# Designing a nanobody against an Lrp/AsnC family regulator

The target is an Lrp/AsnC family transcriptional regulator from Clostridia.

Target sequence: MASRAYLLIKVSDTLDKDAFIEAVSELEKKFEVDFVDPVVGKYDLVVMIETSGSIDELARSIENLSWITKVEVLKFVALQDKRCLSLYDIESLLGGA

Starting nanobody, numbered sequentially along the chain: QVQLVESGGGLVQAGGSLRLSCAASGRTFRLPWMAWFRQAPGKEREFVAAVEYGGSTEYADSVKGRFTISRDNAKNTVFLQMNSLKPEDTAVYYCAARTSSFTEVEEQYFAYWGQGTQVTVSS

Co-folded model of the target and the binder:
């Protein structure tokens, strides 16, 4: 079974423009990565991943890249039966940053 | 992992037309930009055209008015219609794509590349 998550990523402030572009490309090429978006704000990248393995192990391997300083994981909720989903669950998914 | 496969290249006489296709497969969840580049023998690879998911296009000056880029978002396929071909258009044409939302269309912003398809325009 494949599981999905967003990763909110901070990168090293030592990356110049060319290194940052290359870093995005490096992440894009990982098998488990669906997309990488550079963003402005508290984090520098938003990444979507999908894996049949452990999301937490994948996130740690990504966090071990020398140009990454922090990874925060937002796991997807299974919405198979929406009648059971509470407002608290929805707020947790939306407010995790 | 996105794989890109080009097709439609070949030999054509000057003034003729060709249509290139490039199909993206694998994890094609989102491809904000798809593009064509080309490389003539002994020259650096150069930008030809790009198309955004929403339909916005960019063209190199050398091909404006002769080439038209388009895409089929349902199939993640990009096309290059090449009309009024010149011997100077002879090159290997490469399809490129990325998952990132960069707005720039320079070569370094594209993570995925096809193997290329040869276009030869004889005089």
């Amino acid at each position: 079974m494949a599981s999905r998550a967003y990763l909110l990523i901070k990168v090293s402030d030592t990356l110049d423009k060319d290194a940052f572009i290359e870093a995005v490309s490096e992440l894009e090429k990982k098998f488990e990565v669906d997309f990488v978006d550079p963003v402005v704000g508290k984090y520098d990248l938003v990444v979507m991943i999908e894996t049949s393995g452990s999301i937490d192990e994948l996130a740690r391997s990504i966090e071990n890249l020398s140009w990454i300083t922090k990874v925060e994981v937002l796991k997807f909720v299974a919405l198979q039966d929406k009648r059971c989903l509470s407002l608290y669950d929805i707020e947790s998914l939306l407010g995790g940053a | 992992q996105v794989q890109l496969v080009e097709s439609g290249g070949g030999l054509v006489q000057a003034g003729g037309s060709l249509r290139l296709s490039c199909a993206a497969s694998g994890r094609t969840f989102r491809l904000p930009w798809m593009a064509w580049f080309r490389q003539a023998p002994g020259k650096e690879r150069e930008f030809v055209a790009a198309v955004e998911y929403g339909g916005s296009t960019e063209y190199a000056d050398s091909v404006k008015g002769r080439f038209t880029i388009s895409r089929d978002n349902a199939k993640n396929t990009v096309f290059l219609q090449m009309n009024s071909l010149k011997p100077e258009d002879t090159a290997v044409y490469y399809c490129a794509a990325r998952t990132s939302s960069f707005t720039e269309v320079e070569e370094q912003y594209f993570a995925y590349w096809g193997q290329g398809t040869q276009v030869t325009v004889s005089s």

All structures and binding outcomes here are computed predictions, not laboratory measurements.

## CDR3 and CDR1 against helix and strand

Candidate 1 puts tryptophan in place of Phe102, arginine in place of Tyr109 and leucine in place of Tyr112, all in the nanobody's CDR3. It is a far poorer predicted binder than the starting design, which serves as the reference. The original rings lie along a target helix, Phe102 and Tyr109 around Ile21 and Tyr112 against Glu28 and Lys29. The variant has no reliable placement, so the loss cannot be traced to one edit.

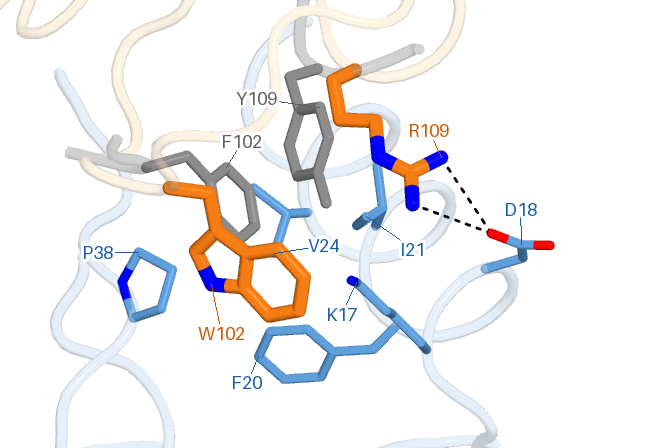
Tryptophan in place of Phe102 and arginine in place of Tyr109 near target Phe20, Ile21, Val24 and Pro38, with old side chains gray, new ones orange and target residues blue. In every panel, a dashed line is a polar contact in that particular model; some don't hold up in repeat predictions, and the text doesn't count them.

Candidate 2 has isoleucine in place of Arg30 in CDR1 and valine in place of Thr99 in CDR3. The pair is predicted to impair binding severely, and leaves the pose uncertain. Arg30 forms a salt bridge with Asp37 on a target strand, while Thr99 hydrogen-bonds to target Glu28. Hydrocarbon side chains can supply neither the charge nor the hydroxyl.

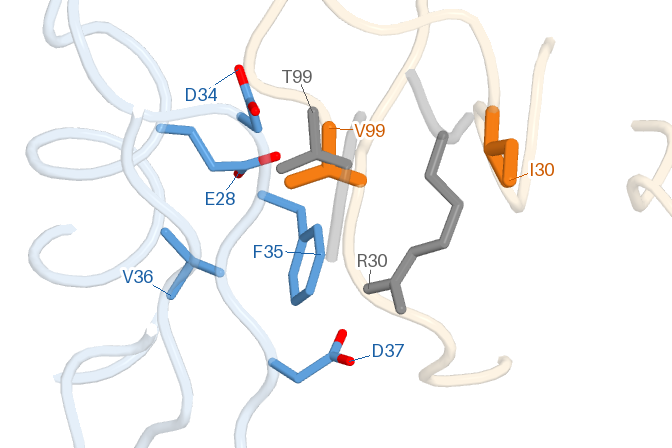
Valine in place of Thr99 and isoleucine in place of Arg30, overlaid on the earlier pose beside target Glu28, Phe35 and Asp37.

Candidate 3, with tyrosine in place of Phe29 in CDR1, is a better predicted binder. Both rings rest on target Asp34, Phe35 and Met48, so the contacts do not explain the gain. This becomes the reference.

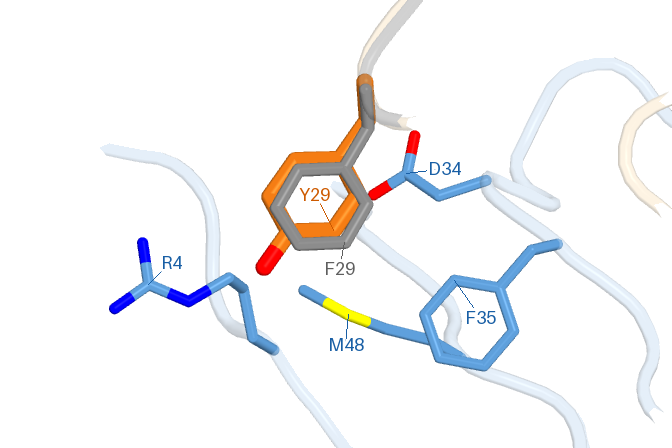
Tyrosine in place of Phe29 beside target Arg4, Asp34, Phe35 and Met48.

In candidate 4, alanine in place of Ser101 in CDR3 is expected to hurt. The serine hydroxyl hydrogen-bonds to target Asp37, whereas alanine can bond only through its backbone. That loss probably matters in this setting, and the serine stays.

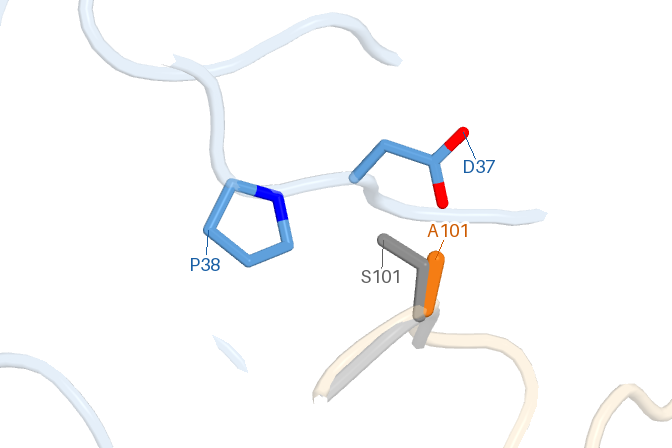
Alanine in place of Ser101 beside target Asp37 and Pro38.

Candidate 5 combines asparagine in place of Arg30, lysine in place of Thr99 and threonine in place of Ser100. Together they are predicted to impair binding greatly. No dependable pose emerges. Asparagine lacks the charge to pair with target Asp37, and lysine may be too long for the space Thr99 occupies between target Glu28 and Phe35. Ser100 bonds to that glutamate through its backbone, so the effect of its edit is unclear.

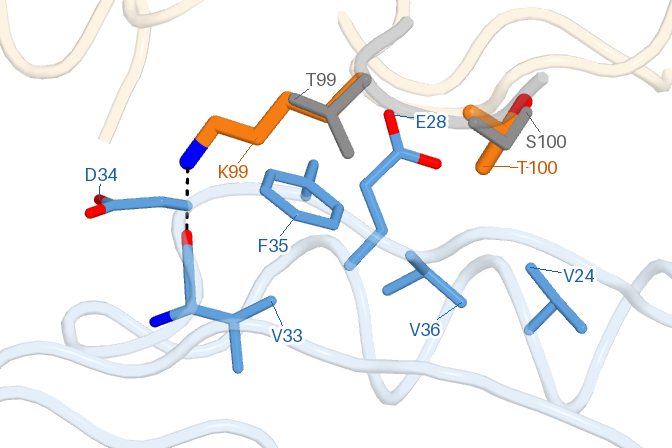
Lysine in place of Thr99 and threonine in place of Ser100 near target Glu28, Phe35 and Val36.

## The later stretch of CDR3 and the helix face

Candidate 6 carries lysine in place of Arg98 and glutamine in place of Tyr109. It is a much poorer predicted binder, with no settled position on the target. Arg98 only grazes target Glu28, though it might support its own loop. Glutamine brings a polar amide to the site where tyrosine covers the hydrophobic target Ile21.

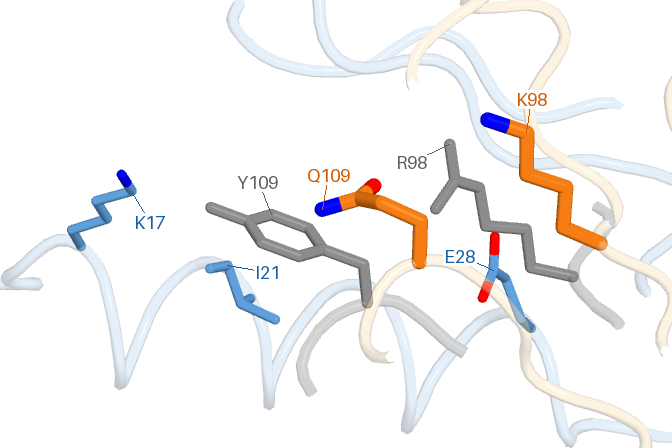
Glutamine in place of Tyr109 and lysine in place of Arg98 near target Lys17, Ile21 and Glu28.

Candidate 7 introduces tryptophan in place of Tyr109 and phenylalanine in place of Tyr112. These edits are expected to help. Where Tyr109 meets only target Ile21, tryptophan also covers Phe20, Val24 and Pro38. Phe112 gives up a hydrogen bond to the backbone of target Glu28 but lies against that residue and Lys29. Elsewhere, the nanobody's Thr99 gains a bond to the backbone of target Val36, while Arg27 and Ser100 each lose a hydrogen bond. Wider hydrophobic burial is a plausible cause of the net gain, and both edits enter the reference.

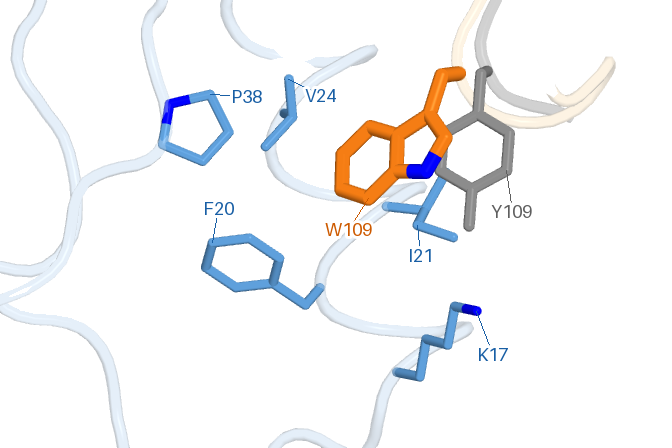
Tryptophan in place of Tyr109 among target Phe20, Ile21, Val24 and Pro38.

Candidate 8, with asparagine in place of Arg98 and serine in place of Gln108, is predicted to impair binding sharply. The short serine hardly reaches target Ile21, on which glutamine rests, and Thr99 loses its packing on target Glu28 and its bond to Val36. Arg27 and Ser100 recover their bonds. Position 98 makes little contact either way, so any effect there is probably indirect.

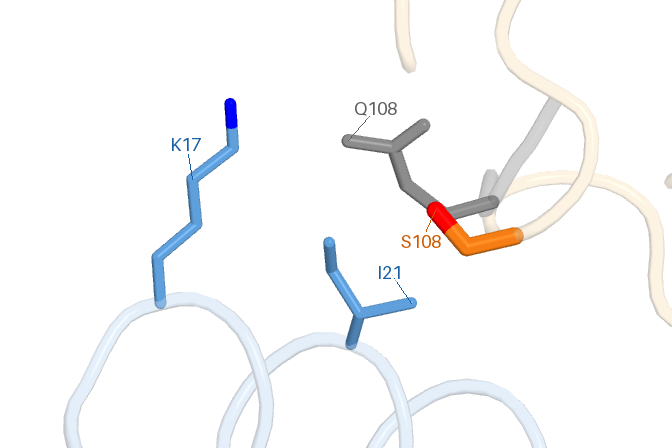
Serine in place of Gln108 near target Lys17 and Ile21.

## The target's strand edge and the loop before it

Candidate 9 has lysine in place of Arg27, lysine in place of Tyr29 and alanine in place of Ser101. The combination is predicted to improve binding. Lys27 keeps touching target Phe31 but gives up arginine's salt bridges to Asp34 and Glu50. The nanobody's Lys29 trades ring packing for hydrogen bonds to the backbone of target Glu28, Lys30 and Val33, where carbonyl oxygens at the end of a helix would suit a positive amine. Arg30 gains backbone bonding with target Asp34.

Ala101 again retains only its backbone bond to target Asp37. Since that edit is unfavorable alone, the gain probably comes from CDR1, but all three pass into the new reference.

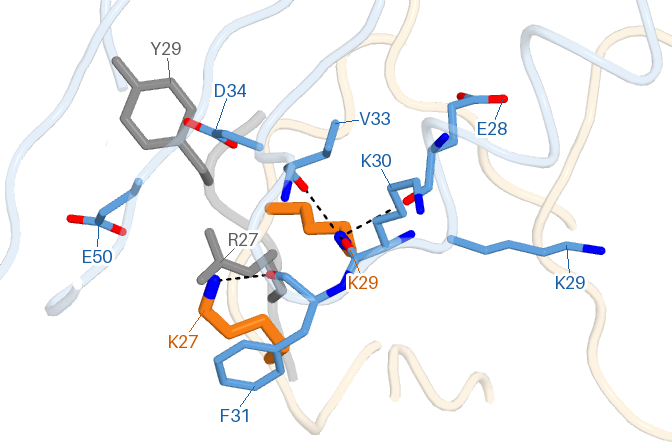
Lysine in place of Tyr29 and of Arg27 near target Glu28, Lys30, Phe31, Val33, Asp34 and Glu50.

In candidate 10, arginine in place of Thr99 is expected to hurt badly. Threonine fits against target Glu28 and Phe35 while hydrogen-bonding to Glu28 and the Val36 backbone. With arginine, the complex cannot be placed reliably. Even beside an acidic residue, a compact hydroxyl-bearing side chain appears to suit this site better than a long cation.

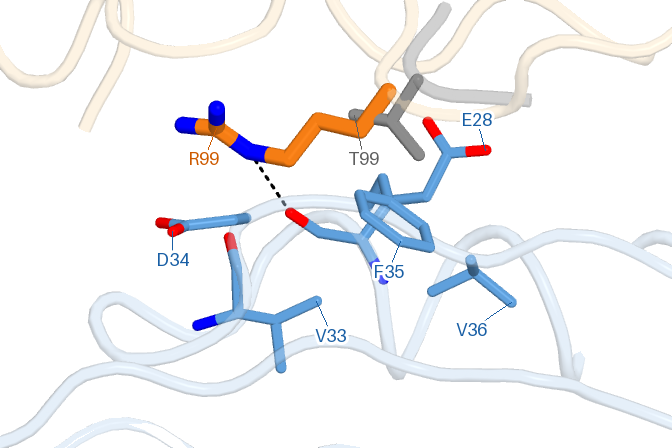
Arginine in place of Thr99 among target Glu28, Phe35 and Val36.

## The patch around target Ile21

Candidate 11 puts tyrosine in place of Gln108, and predicted binding is essentially unchanged. Tyrosine keeps the contact with target Ile21 and adds packing and a hydrogen bond with Lys17. These additions bring no evident benefit, and the reference keeps glutamine.

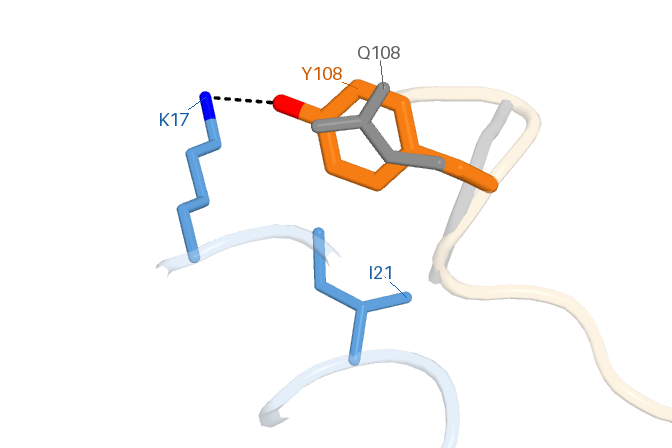
Tyrosine in place of Gln108 beside target Lys17 and Ile21.

In candidate 12, methionine in place of Gln108 is expected neither to help nor to hurt. It rests on target Ile21 as glutamine does, suggesting that reach matters more here than polarity. Glutamine again stays.

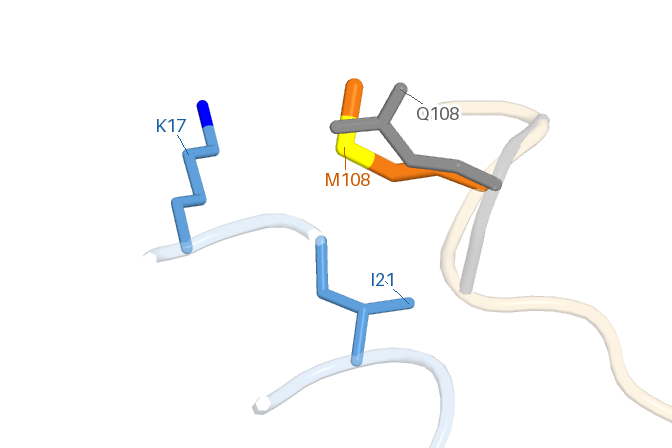
Methionine in place of Gln108 beside target Lys17 and Ile21.

Candidate 13, with tryptophan in place of Lys27 and methionine in place of Trp109, is a poorer predicted binder. Neither new residue holds a lasting contact, so target Phe31 loses one partner and the patch around Ile21 loses its broad ring. Either loss could contribute.

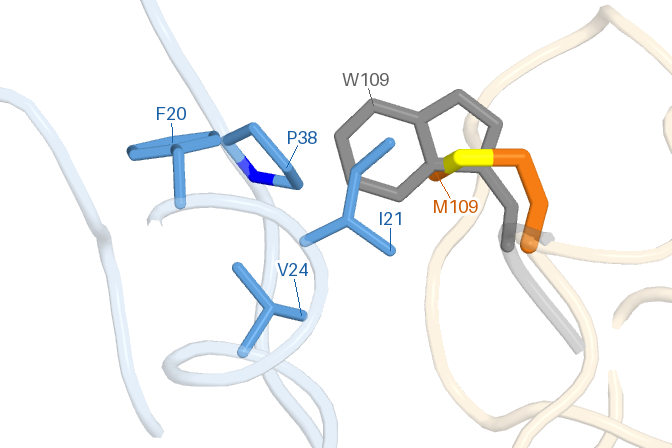
Methionine in place of Trp109 near target Phe20, Ile21, Val24 and Pro38.

## Around target Asp34, Asp37 and Pro38

Candidate 14 brings isoleucine in place of Lys27, asparagine in place of Arg30 and phenylalanine in place of Ser100. The set is predicted to impair binding severely, and yields no trustworthy pose. Lys27's contact with target Phe31 is put at risk, and Arg30's salt bridge to Asp37 becomes impossible. Ser100 only brushes target Glu28, Val36, Asp37 and Pro38, but a ring might crowd them.

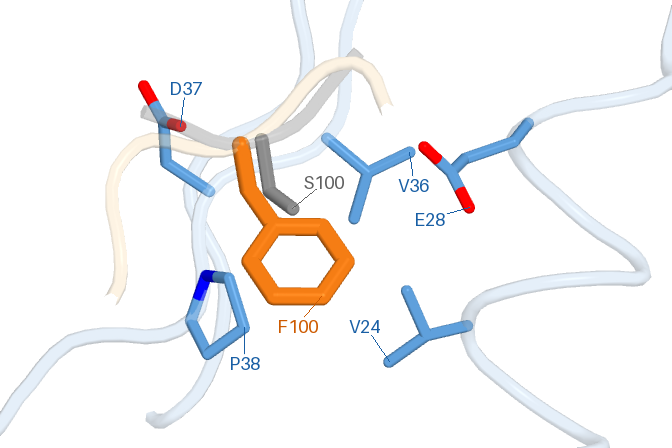
Phenylalanine in place of Ser100 near target Glu28, Val36, Asp37 and Pro38.

Candidate 15 has glutamate in place of Lys29, aspartate in place of Arg30 and valine in place of Phe102. It is a far poorer predicted binder. Both acidic residues lose steady contact, plausibly repelled by the carbonyls and carboxylates that suit lysine and arginine. Val102 still meets target Pro38, and Lys27 moves from target Phe31 to a salt bridge with Asp34.

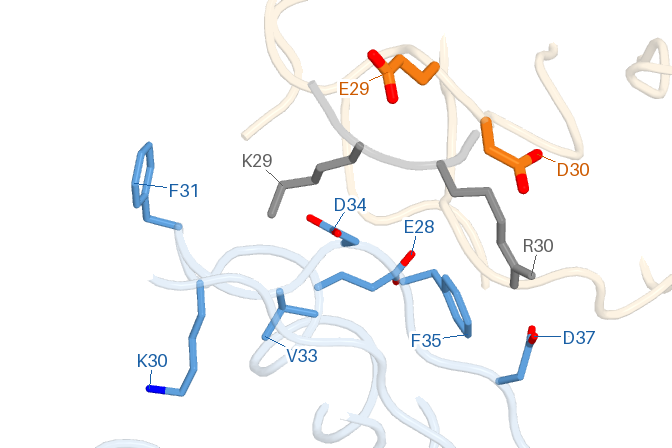
Aspartate in place of Arg30 and glutamate in place of Lys29 near target Glu28, Lys30, Val33, Asp34 and Asp37.

In candidate 16, leucine in place of Trp109 is expected to hurt. Leucine keeps target Ile21 but misses Phe20, Val24 and Pro38, although Ser100 regains its backbone bond to target Glu28. This single edit suggests that the patch rewards breadth as well as hydrophobicity.

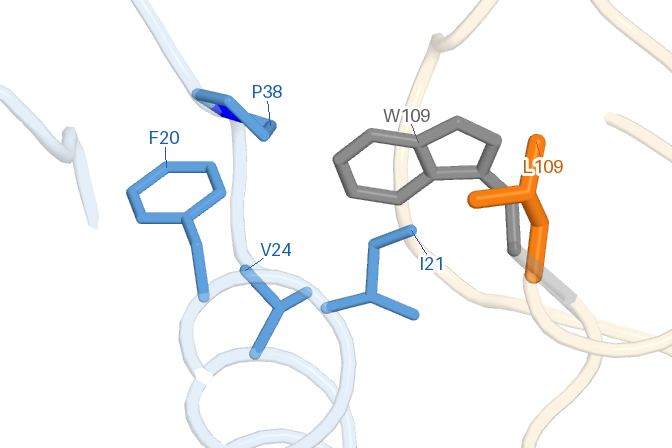
Leucine in place of Trp109 near target Phe20, Ile21, Val24 and Pro38.

Candidate 17 pairs isoleucine in place of Thr99 with leucine in place of Phe102. Predicted binding is greatly impaired, and the pose is uncertain. Isoleucine shares threonine's branching but lacks its hydrogen-bonding hydroxyl, while leucine removes the ring that lies on target Pro38. Their separate effects are unknown.

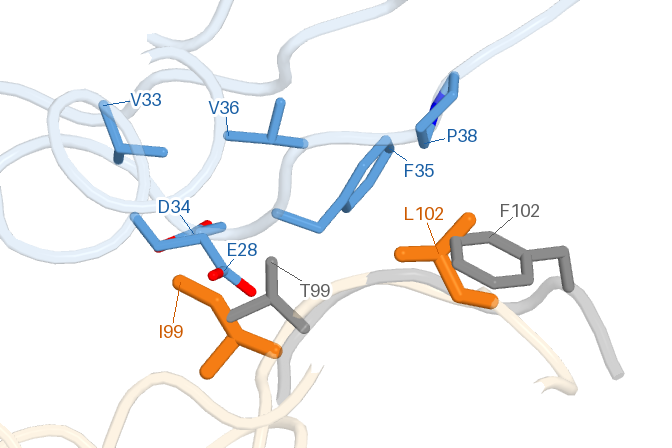
Isoleucine in place of Thr99 and leucine in place of Phe102 near target Glu28, Phe35, Val36 and Pro38.

Candidate 18 puts tyrosine in place of Arg30, proline in place of Ala111 and tyrosine in place of Phe112. These edits are expected to hurt considerably. No convincing arrangement is found. Tyr30 cannot form the salt bridge to target Asp37, and proline may distort CDR3 where alanine lies against target Ser25 and Glu28. Tyr112 merely restores the starting residue beside target Glu28 and Lys29.

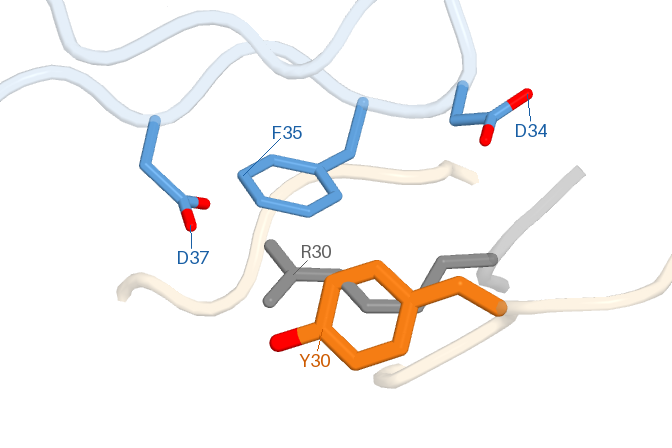
Tyrosine in place of Arg30 beside target Asp34, Phe35 and Asp37.

## The interface as a whole

Candidate 9 is the best design overall, a far better predicted binder than the start, with a confidently modelled interface. It differs from the start by Lys27, Lys29, Ala101, Trp109 and Phe112.

Final sequence: QVQLVESGGGLVQAGGSLRLSCAASGKTKRLPWMAWFRQAPGKEREFVAAVEYGGSTEYADSVKGRFTISRDNAKNTVFLQMNSLKPEDTAVYYCAARTSAFTEVEEQWFAFWGQGTQVTVSS

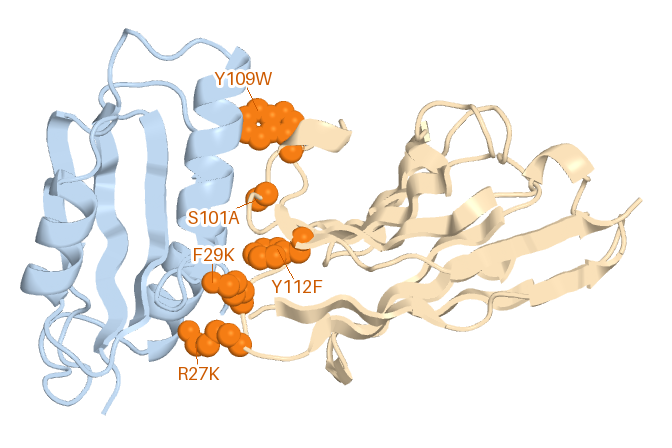
The final complex, with the target pale blue, the nanobody pale orange and side chains that differ from the start as orange spheres.

The predictions favor a broad aromatic residue, tryptophan, at nanobody position 109, covering target Phe20, Ile21, Val24 and Pro38. Around it, position 108 accepts varied side chains long enough to reach target Ile21, Phe102 meets Pro38, and Ala111 and Phe112 lie along the helix.

On the polar side, they favor threonine at position 99 for target Glu28 and Val36, lysine at 29 for the backbone at the helix end, and arginine at 30 for Asp37. The support for these CDR1 residues comes from combined edits, and Ala101 is carried along without evidence of a benefit of its own.

The changes to avoid, as modelled, are acidic residues at positions 29 and 30, smaller nonaromatic residues at 109, and bulky or purely hydrophobic replacements for Thr99. Every candidate that replaces Arg30 or Arg98 also fares much worse, though always with other edits present.